Student: The target is a pyridoxamine 5'-phosphate oxidase N-terminal domain-containing protein from the Terrabacteria group: MSKPPLTPKAAEMFARPNYATIACVRPDGQPVSVATWYLFEDGRVLVNMDAERRRLDYLRGDPRVSLTAMDPDDWITHVSVQGRVAEFVVDEELADIDRLAKHYTGKPYPVRDRKRVSAWIEIDTWHGWGSLKQS

The starting nanobody, numbered sequentially along its chain, is: QVQLVESGGGMVQPGGSLRLSCAASGFISGWDIMSWVRRAPGKGPEWVSYILEVYDLTDYADSVKGRFTISRDNAKNTLYLQMNSLKPEDTALYYCARSHIKVSIDDIDIWGQGTQVTVSS

Predicted complex (target, then binder):
């Protein structure tokens, strides 16, 4: 595992709309993981979720996360990051989820009547696999 | 290689219903965006609907909202389009399509052959 920043090649890949999972820890220590959209901006990771998701409660209780992003065309090529949620922001105007939806689908997020929360993740360590391995 | 084959098109009167099917001959990930695109006579392609399973999302062009429903049956590896309250302007060749990201025509990497829907009295 390497310290930030990511290499230029890894950062370029990580900035794409990759397939990704995010892992967090329940209060009883059980790891949980789920598929997620993310954005990589200014060396940080943005995720966004419905305000009623249990995952939000887990992240508030233990901010540690692991996220793995896989190239949609070659899943062996991937980046994994370990970090922590530094900030939770209510997405009142749905602006963050719209940025995510446009990044992944090219269209705004279609569900407009539910509350959402953004989590900004600071990266503590990372590593790349496949064509992204560090030499 | 994944192939997509549409069926269920035909002739129907205005106000009628049809259900289109799209059978896939290979693995389609829940991450893939599956779409219906149509081409009316003398017009360019028009995006109709998409489904993205991993986010439990569906969306529709404004012209079909409330009348069309997209769905996916993973056990049968099949995509559906339920079309209700059909109008003459829905007459088109309907294509099933796959992209990894985005629903733009330029981002689609697998197309079906299309199935004709004709709405006329």
């Amino acid at each position: 595992m390497s310290k930030p920043p990511l290499t230029p090649k890894a950062a370029e890949m990580f900035a794409r709309p990759n397939y990704a999972t995010i892992a967090c820890v329940r209060p009883d220590g059980q790891p949980v993981s789920v598929a997620t959209w993310y954005l990589f901006e200014d060396g940080r990771v943005l995720v966004n979720m419905d305000a009623e998701r249990r995952r939000l409660d887990y992240l508030r209780g233990d901010p540690r996360v692991s996220l793995t992003a896989m190239d949609p065309d070659d899943w062996i090529t991937h980046v994994s990051v370990q970090g922590r949620v530094a900030e939770f922001v209510v997405d009142e105007e749905l602006a963050d989820i719209d940025r995510l939806a446009k990044h992944y689908t090219g269209k705004p997020y279609p569900v407009r009547d539910r509350k959402r929360v953004s989590a900004w993740i600071e990266i503590d360590t990372w590593h790349g696999w496949g064509s992204l391995k560090q030499s | 290689q994944v192939q997509l084959v549409e069926s269920g098109g035909g002739m129907v009167q205005p106000g009628g219903s049809l259900r289109l099917s799209c059978a896939a001959s290979g693995f389609i990930s829940g991450w893939d965006i599956m779409s219906w695109v149509r081409r009316a006579p003398g017009k360019g392609p028009e995006w109709v609907s998409y489904i993205l399973e991993v986010y439990d999302l569906t969306d529709y062009a404004d012209s079909v909202k409330g009348r069309f429903t997209i769905s996916r049956d993973n056990a049968k590896n099949t995509l559906y389009l339920q079309m209700n309250s059909l109008k003459p302007e829905d007459t088109a060749l309907y294509y099933c399509a796959r992209s990894h990201i985005k629903v733009s025509i330029d981002d689609i990497d697998i197309w079906g052959q299309g199935t004709q829907v004709t709405v006329s009295s």

Tutor: All structures and binding effects here are computed estimates, which only experiments could confirm.

Student: What does L52V do in the binder's CDR2?

Tutor: L52 rests against the target's W37. Valine is predicted to be very harmful compared with the starting design, our reference, and yields no reliable pose. Being shorter, it may fail to reach the tryptophan ring.

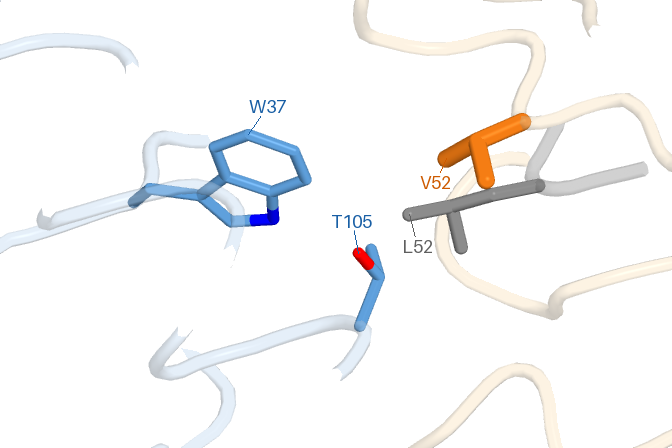
L52V is shown with the old side chain in gray, the new one in orange, and target residues W37 and T105 in blue. These views use one predicted model apiece and draw its polar contacts as dashes; the text counts only contacts that most of the models share.

Student: In CDR1, D32 hydrogen-bonds to the target's Y19. What about D32I?

Tutor: The calculation strongly disfavors it and cannot place the mutant with confidence. An isoleucine side chain cannot form hydrogen bonds, so Y19 probably loses a polar partner.

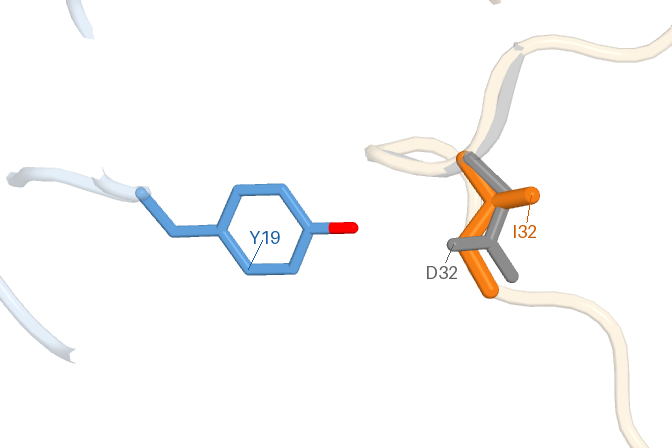
D32I is overlaid on the reference pose beside target Y19.

Student: Suppose L52Y puts an aromatic ring where leucine meets the target's W37?

Tutor: That is predicted to diminish binding sharply, and no dependable pose emerges. Aromatic rings can pack well together, but tyrosine may be too bulky here, or its hydroxyl may be buried without a partner.

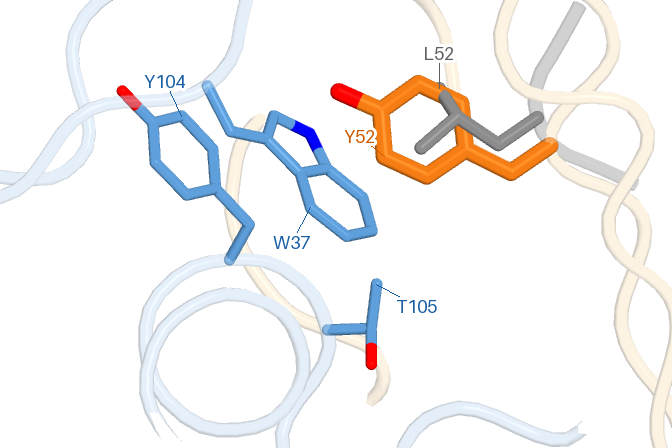
L52Y appears with target W37, Y104 and T105.

Student: And L52F, offering the target's W37 a ring without the hydroxyl?

Tutor: It too is predicted to be very damaging, with the binding mode uncertain. The hydroxyl is therefore unlikely to be the whole problem. Leucine's size and shape seem to fit better than either a shorter branch or a flat ring.

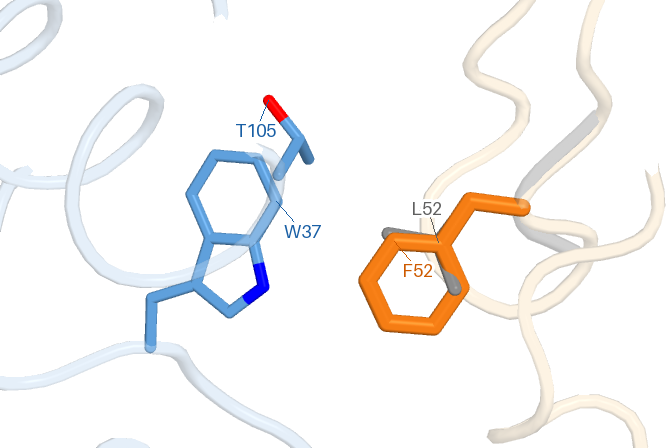
L52F is laid onto the reference pose near target W37 and T105.

Student: How does K102T fare in the binder's CDR3?

Tutor: The binder's K102 makes a backbone-to-backbone hydrogen bond with target Y104 and leans on target T105. Threonine is heavily disfavored by the calculation, leaving no trustworthy contacts to inspect. It branches right beside the backbone, which might hinder the loop shape needed for that bond.

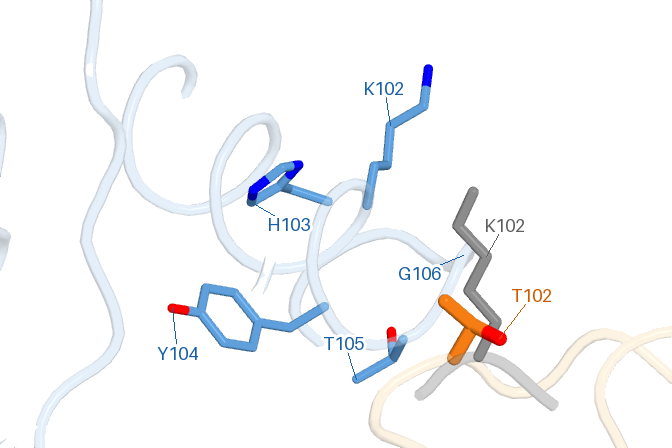
Binder edit K102T is overlaid on the reference pose beside target H103, Y104 and T105.

Student: In CDR2, Y55 touches the target's T36 and W37 and hydrogen-bonds to the W37 backbone. What happens with Y55V?

Tutor: This edit is predicted to be very harmful, and the mutant has no convincing placement. Valine cannot supply the hydrogen bond and may be too short to preserve the packing. This mutant alone cannot separate those effects.

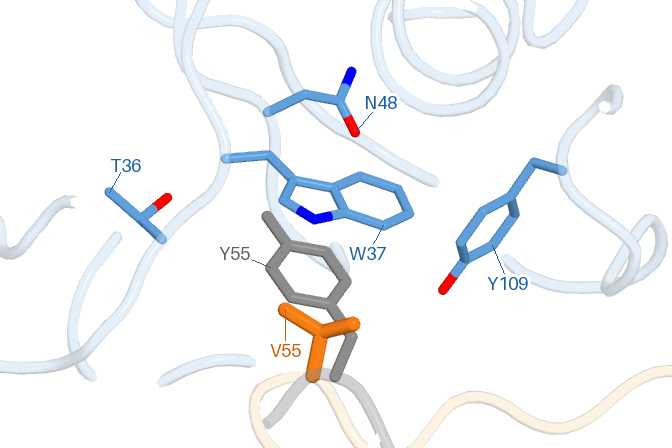
Y55V is shown with target T36, W37, N48 and Y109.

Student: What if K102A trims the binder lysine that contacts target Y104 and T105 down to a methyl group?

Tutor: Alanine is predicted to diminish binding greatly, again without a reliable pose. Since it is unbranched, branching cannot explain both edits here. Losing lysine's contact with T105 may contribute to each.

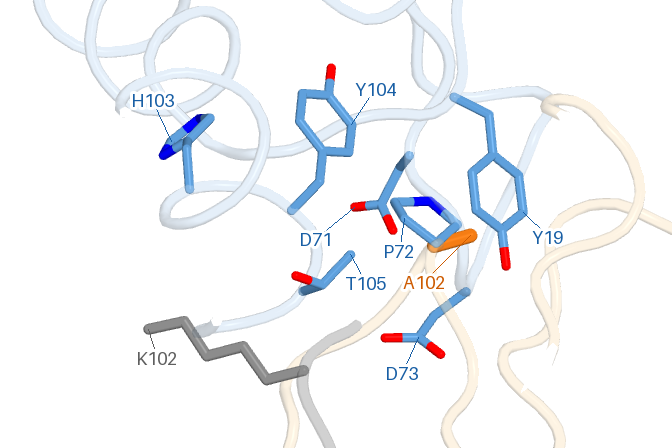
Binder edit K102A is laid onto the reference pose with target residues including Y19, D73, Y104 and T105.

Student: The binder's Y50, in CDR2, lies against target T105. How does Y50R compare?

Tutor: The calculation disfavors it by a wide margin, and its contacts are uncertain. A flexible, charged arginine is probably a poor substitute for the firm surface of an aromatic ring.

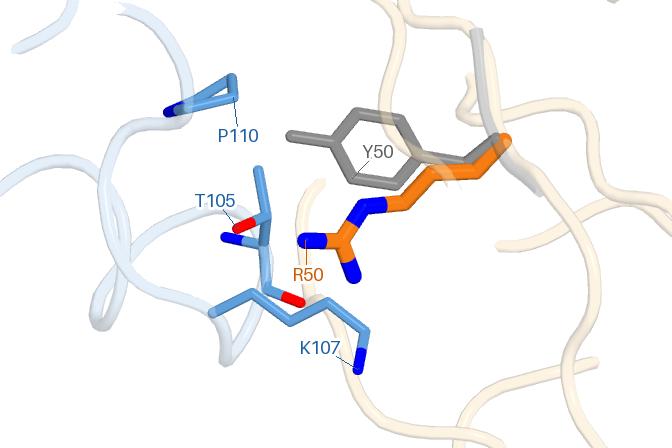
Y50R is overlaid on the reference pose near target T105, K107 and P110.

Student: What about D59V, where the CDR2 aspartate touches the target's P110?

Tutor: It is predicted to be severely damaging, and no credible pose results. Valine would seem a reasonable neighbor for proline, so the contact does not explain this outcome.

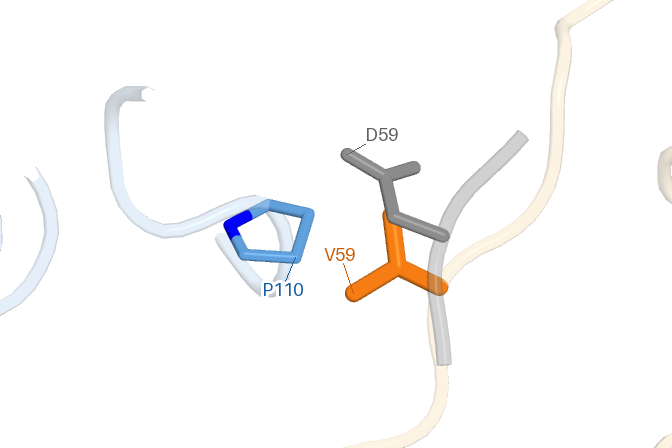
D59V appears beside target P110.

Student: What does L57D do in the same loop?

Tutor: L57 nestles among the target's W37, Y109 and P110. Aspartate is predicted to be very harmful, so the starting design remains the reference. The mutant cannot be placed reliably, but pushing a charge against those rings would likely cost both hydration and hydrophobic packing.

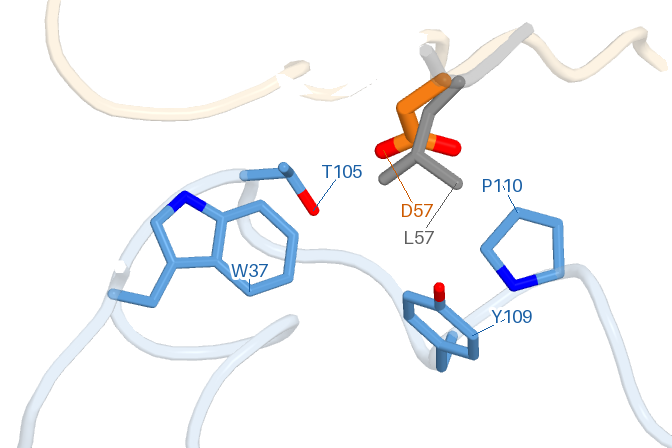
L57D is laid onto the reference pose among target W37, T105, Y109 and P110.

Student: K102G removes the binder's side chain altogether, at the position contacting target Y104 and T105. What follows?

Tutor: Glycine is predicted to boost binding, and this mutant becomes the reference. G102 keeps the backbone bond with Y104 while giving up the T105 contact. Small size alone cannot be the reason, given alanine's result. Glycine may permit a backbone shape that is strained for other residues, a cost that lysine perhaps partly repays through packing.

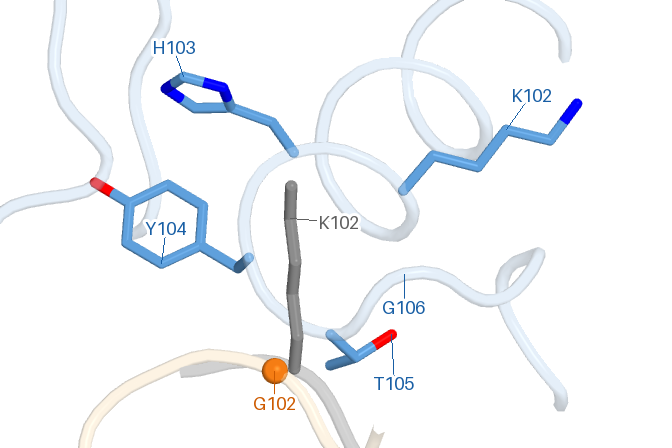
Binder edit K102G is shown beside target H103, Y104 and T105.

Student: In CDR3, H100 hydrogen-bonds to the target's Y19 and D73 and touches its P72. How does H100W fare on the new reference?

Tutor: It is strongly disfavored by the calculation, with no dependable pose. The larger ring system may crowd this site and fail to reproduce histidine's polar contacts.

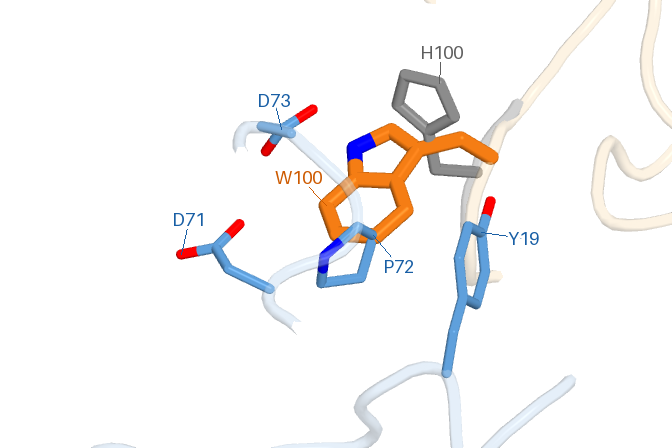
H100W is overlaid on the reference pose with target Y19, D71, P72 and D73.

Student: What about Y55L in CDR2?

Tutor: In the current reference, Y55 contacts the target's A35, T36 and W37, and its hydrogen bond goes to the T36 backbone. Leucine is predicted to be advantageous and joins K102G in the reference. L55 keeps the contacts with A35 and W37, though those with T36 disappear, as does the bond between binder H100 and target D73. Hydrophobic packing seems to matter more here than tyrosine's hydroxyl. Leucine probably reaches where valine cannot, although the valine mutant also lacks K102G.

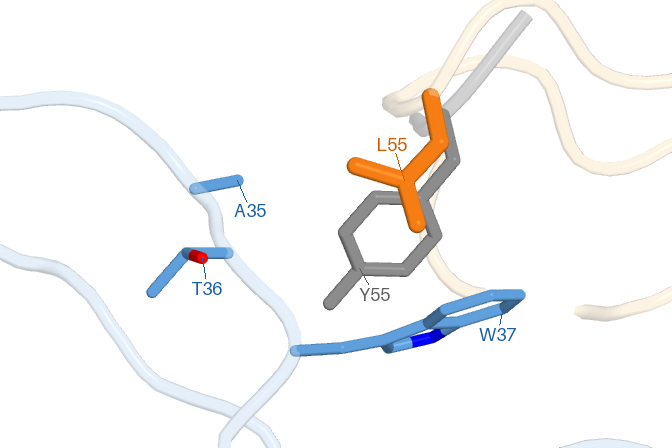
Y55L appears with target A35, T36 and W37.

Student: The binder's I101 now touches target P17, Y19, P72 and Y104. What does I101G do?

Tutor: It is predicted to diminish binding drastically, leaving the pose uncertain. Removing this CDR3 side chain probably opens a gap among those rings and may loosen the loop too much beside G102.

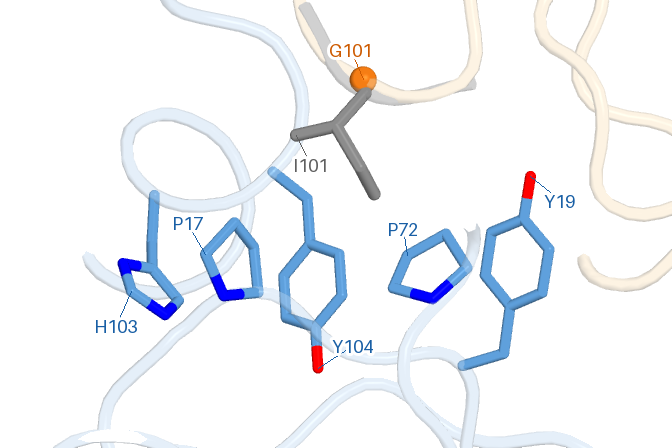
I101G is shown among target P17, Y19, P72, H103 and Y104.

Student: And Y50K, at the binder tyrosine that still rests on target T105?

Tutor: Lysine is predicted to be highly damaging and gives no convincing complex. Together with arginine, it suggests that a long, positive side chain cannot replace this ring. Repulsion from the target's nearby K107 could contribute.

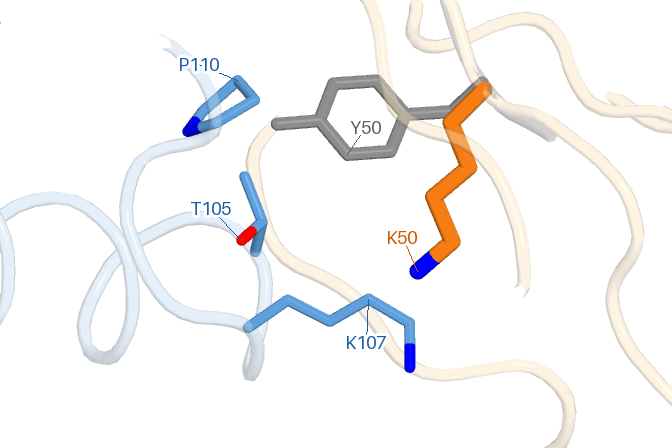
Y50K is laid onto the reference pose beside target T105, K107 and P110.

Student: In CDR3, V103 shares a backbone hydrogen bond with target T105 and lies against target K107. What comes of V103I?

Tutor: The edit is predicted to be tolerated, with essentially no change, so the reference keeps valine. I103 still touches K107, but the backbone bond is absent from the model. The extra carbon may offset that loss, though the contacts do not settle this.

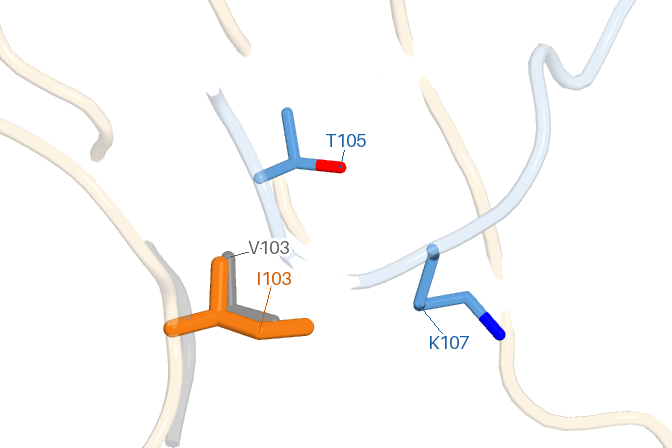
V103I appears beside target T105 and K107.

Student: How does H100K compare, now that the binder's histidine bonds only to target Y19 and touches target P72?

Tutor: It is predicted to be helpful and is carried into the reference. K100 hydrogen-bonds to Y19 through its own backbone, keeps the P72 contact and forms a salt bridge with target D73. That charge pairing probably supplies the gain, even though binder I101 loses contact with Y19. A slender, flexible lysine may fit where tryptophan cannot.

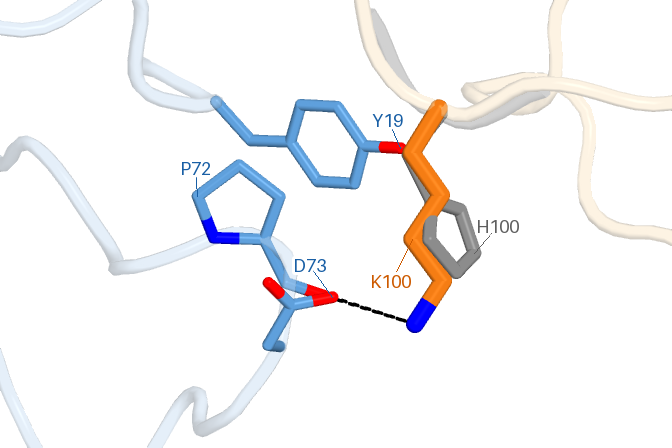
H100K is shown with target Y19, P72 and D73.

Student: V54 in CDR2 touches the target's A35. What does V54I do?

Tutor: It is predicted to be harmless but no improvement, and the reference stays as it is. I54 still meets A35, while binder L57 loses its contact with target P110. The added bulk apparently finds no new partner.

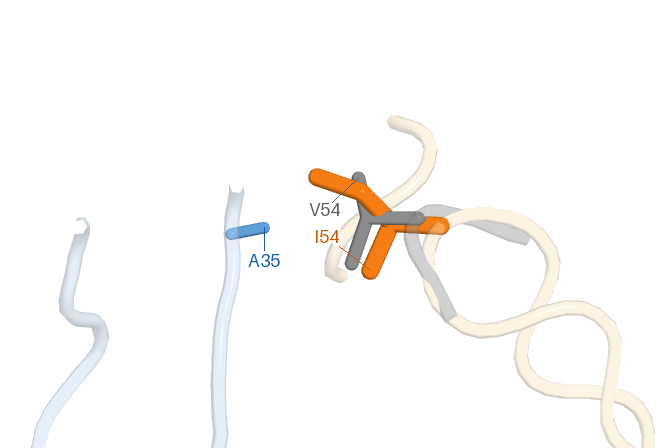
V54I appears next to target A35.

Student: Which design comes out best overall?

Tutor: The one carrying Y55L, H100K and K102G, which the calculation strongly favors over the start and models with a confident interface: QVQLVESGGGMVQPGGSLRLSCAASGFISGWDIMSWVRRAPGKGPEWVSYILEVLDLTDYADSVKGRFTISRDNAKNTLYLQMNSLKPEDTALYYCARSKIGVSIDDIDIWGQGTQVTVSS

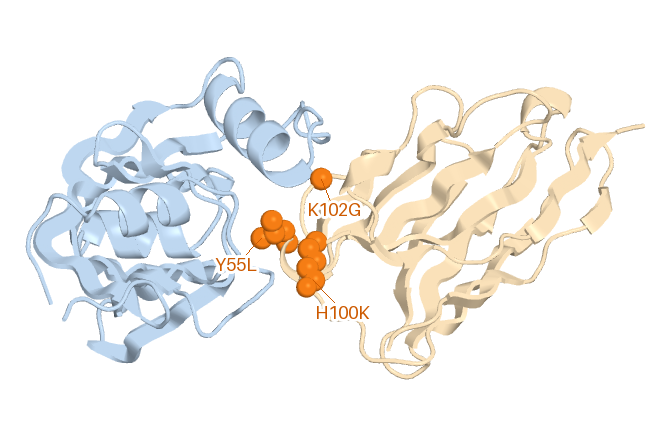
The whole final complex shows the target in pale blue and the binder in pale orange, with the side chains changed by Y55L, H100K and K102G as orange spheres.

Student: So what does this target want from a binder?

Tutor: The predictions favor well-fitted hydrophobic side chains around the target's W37, supplied by binder leucines 52, 55 and 57, with L57 extending to target Y109 and P110. Valine or isoleucine serves at binder position 54, against target A35. The binder's W31 covers target Y19, A20 and A35, and its framework W47 meets target K107, though no edit tests either tryptophan.

In CDR3, they favor lysine at 100 to pair with target D73, isoleucine at 101 to pack among target P17, P72 and Y104, and glycine at 102. The backbones of binder G102 and V103 bond with those of target Y104 and T105, and isoleucine is also acceptable at 103.

They also favor keeping binder D59, along with D32 and Y50, although those two show no direct contact in the final model. The binder edits they weigh against are valine or an aromatic ring at 52, valine at 55, a negative charge at 57, a positive charge at 50, branched hydrophobic residues at 32 or 59, tryptophan at 100, glycine at 101, and alanine or threonine at 102.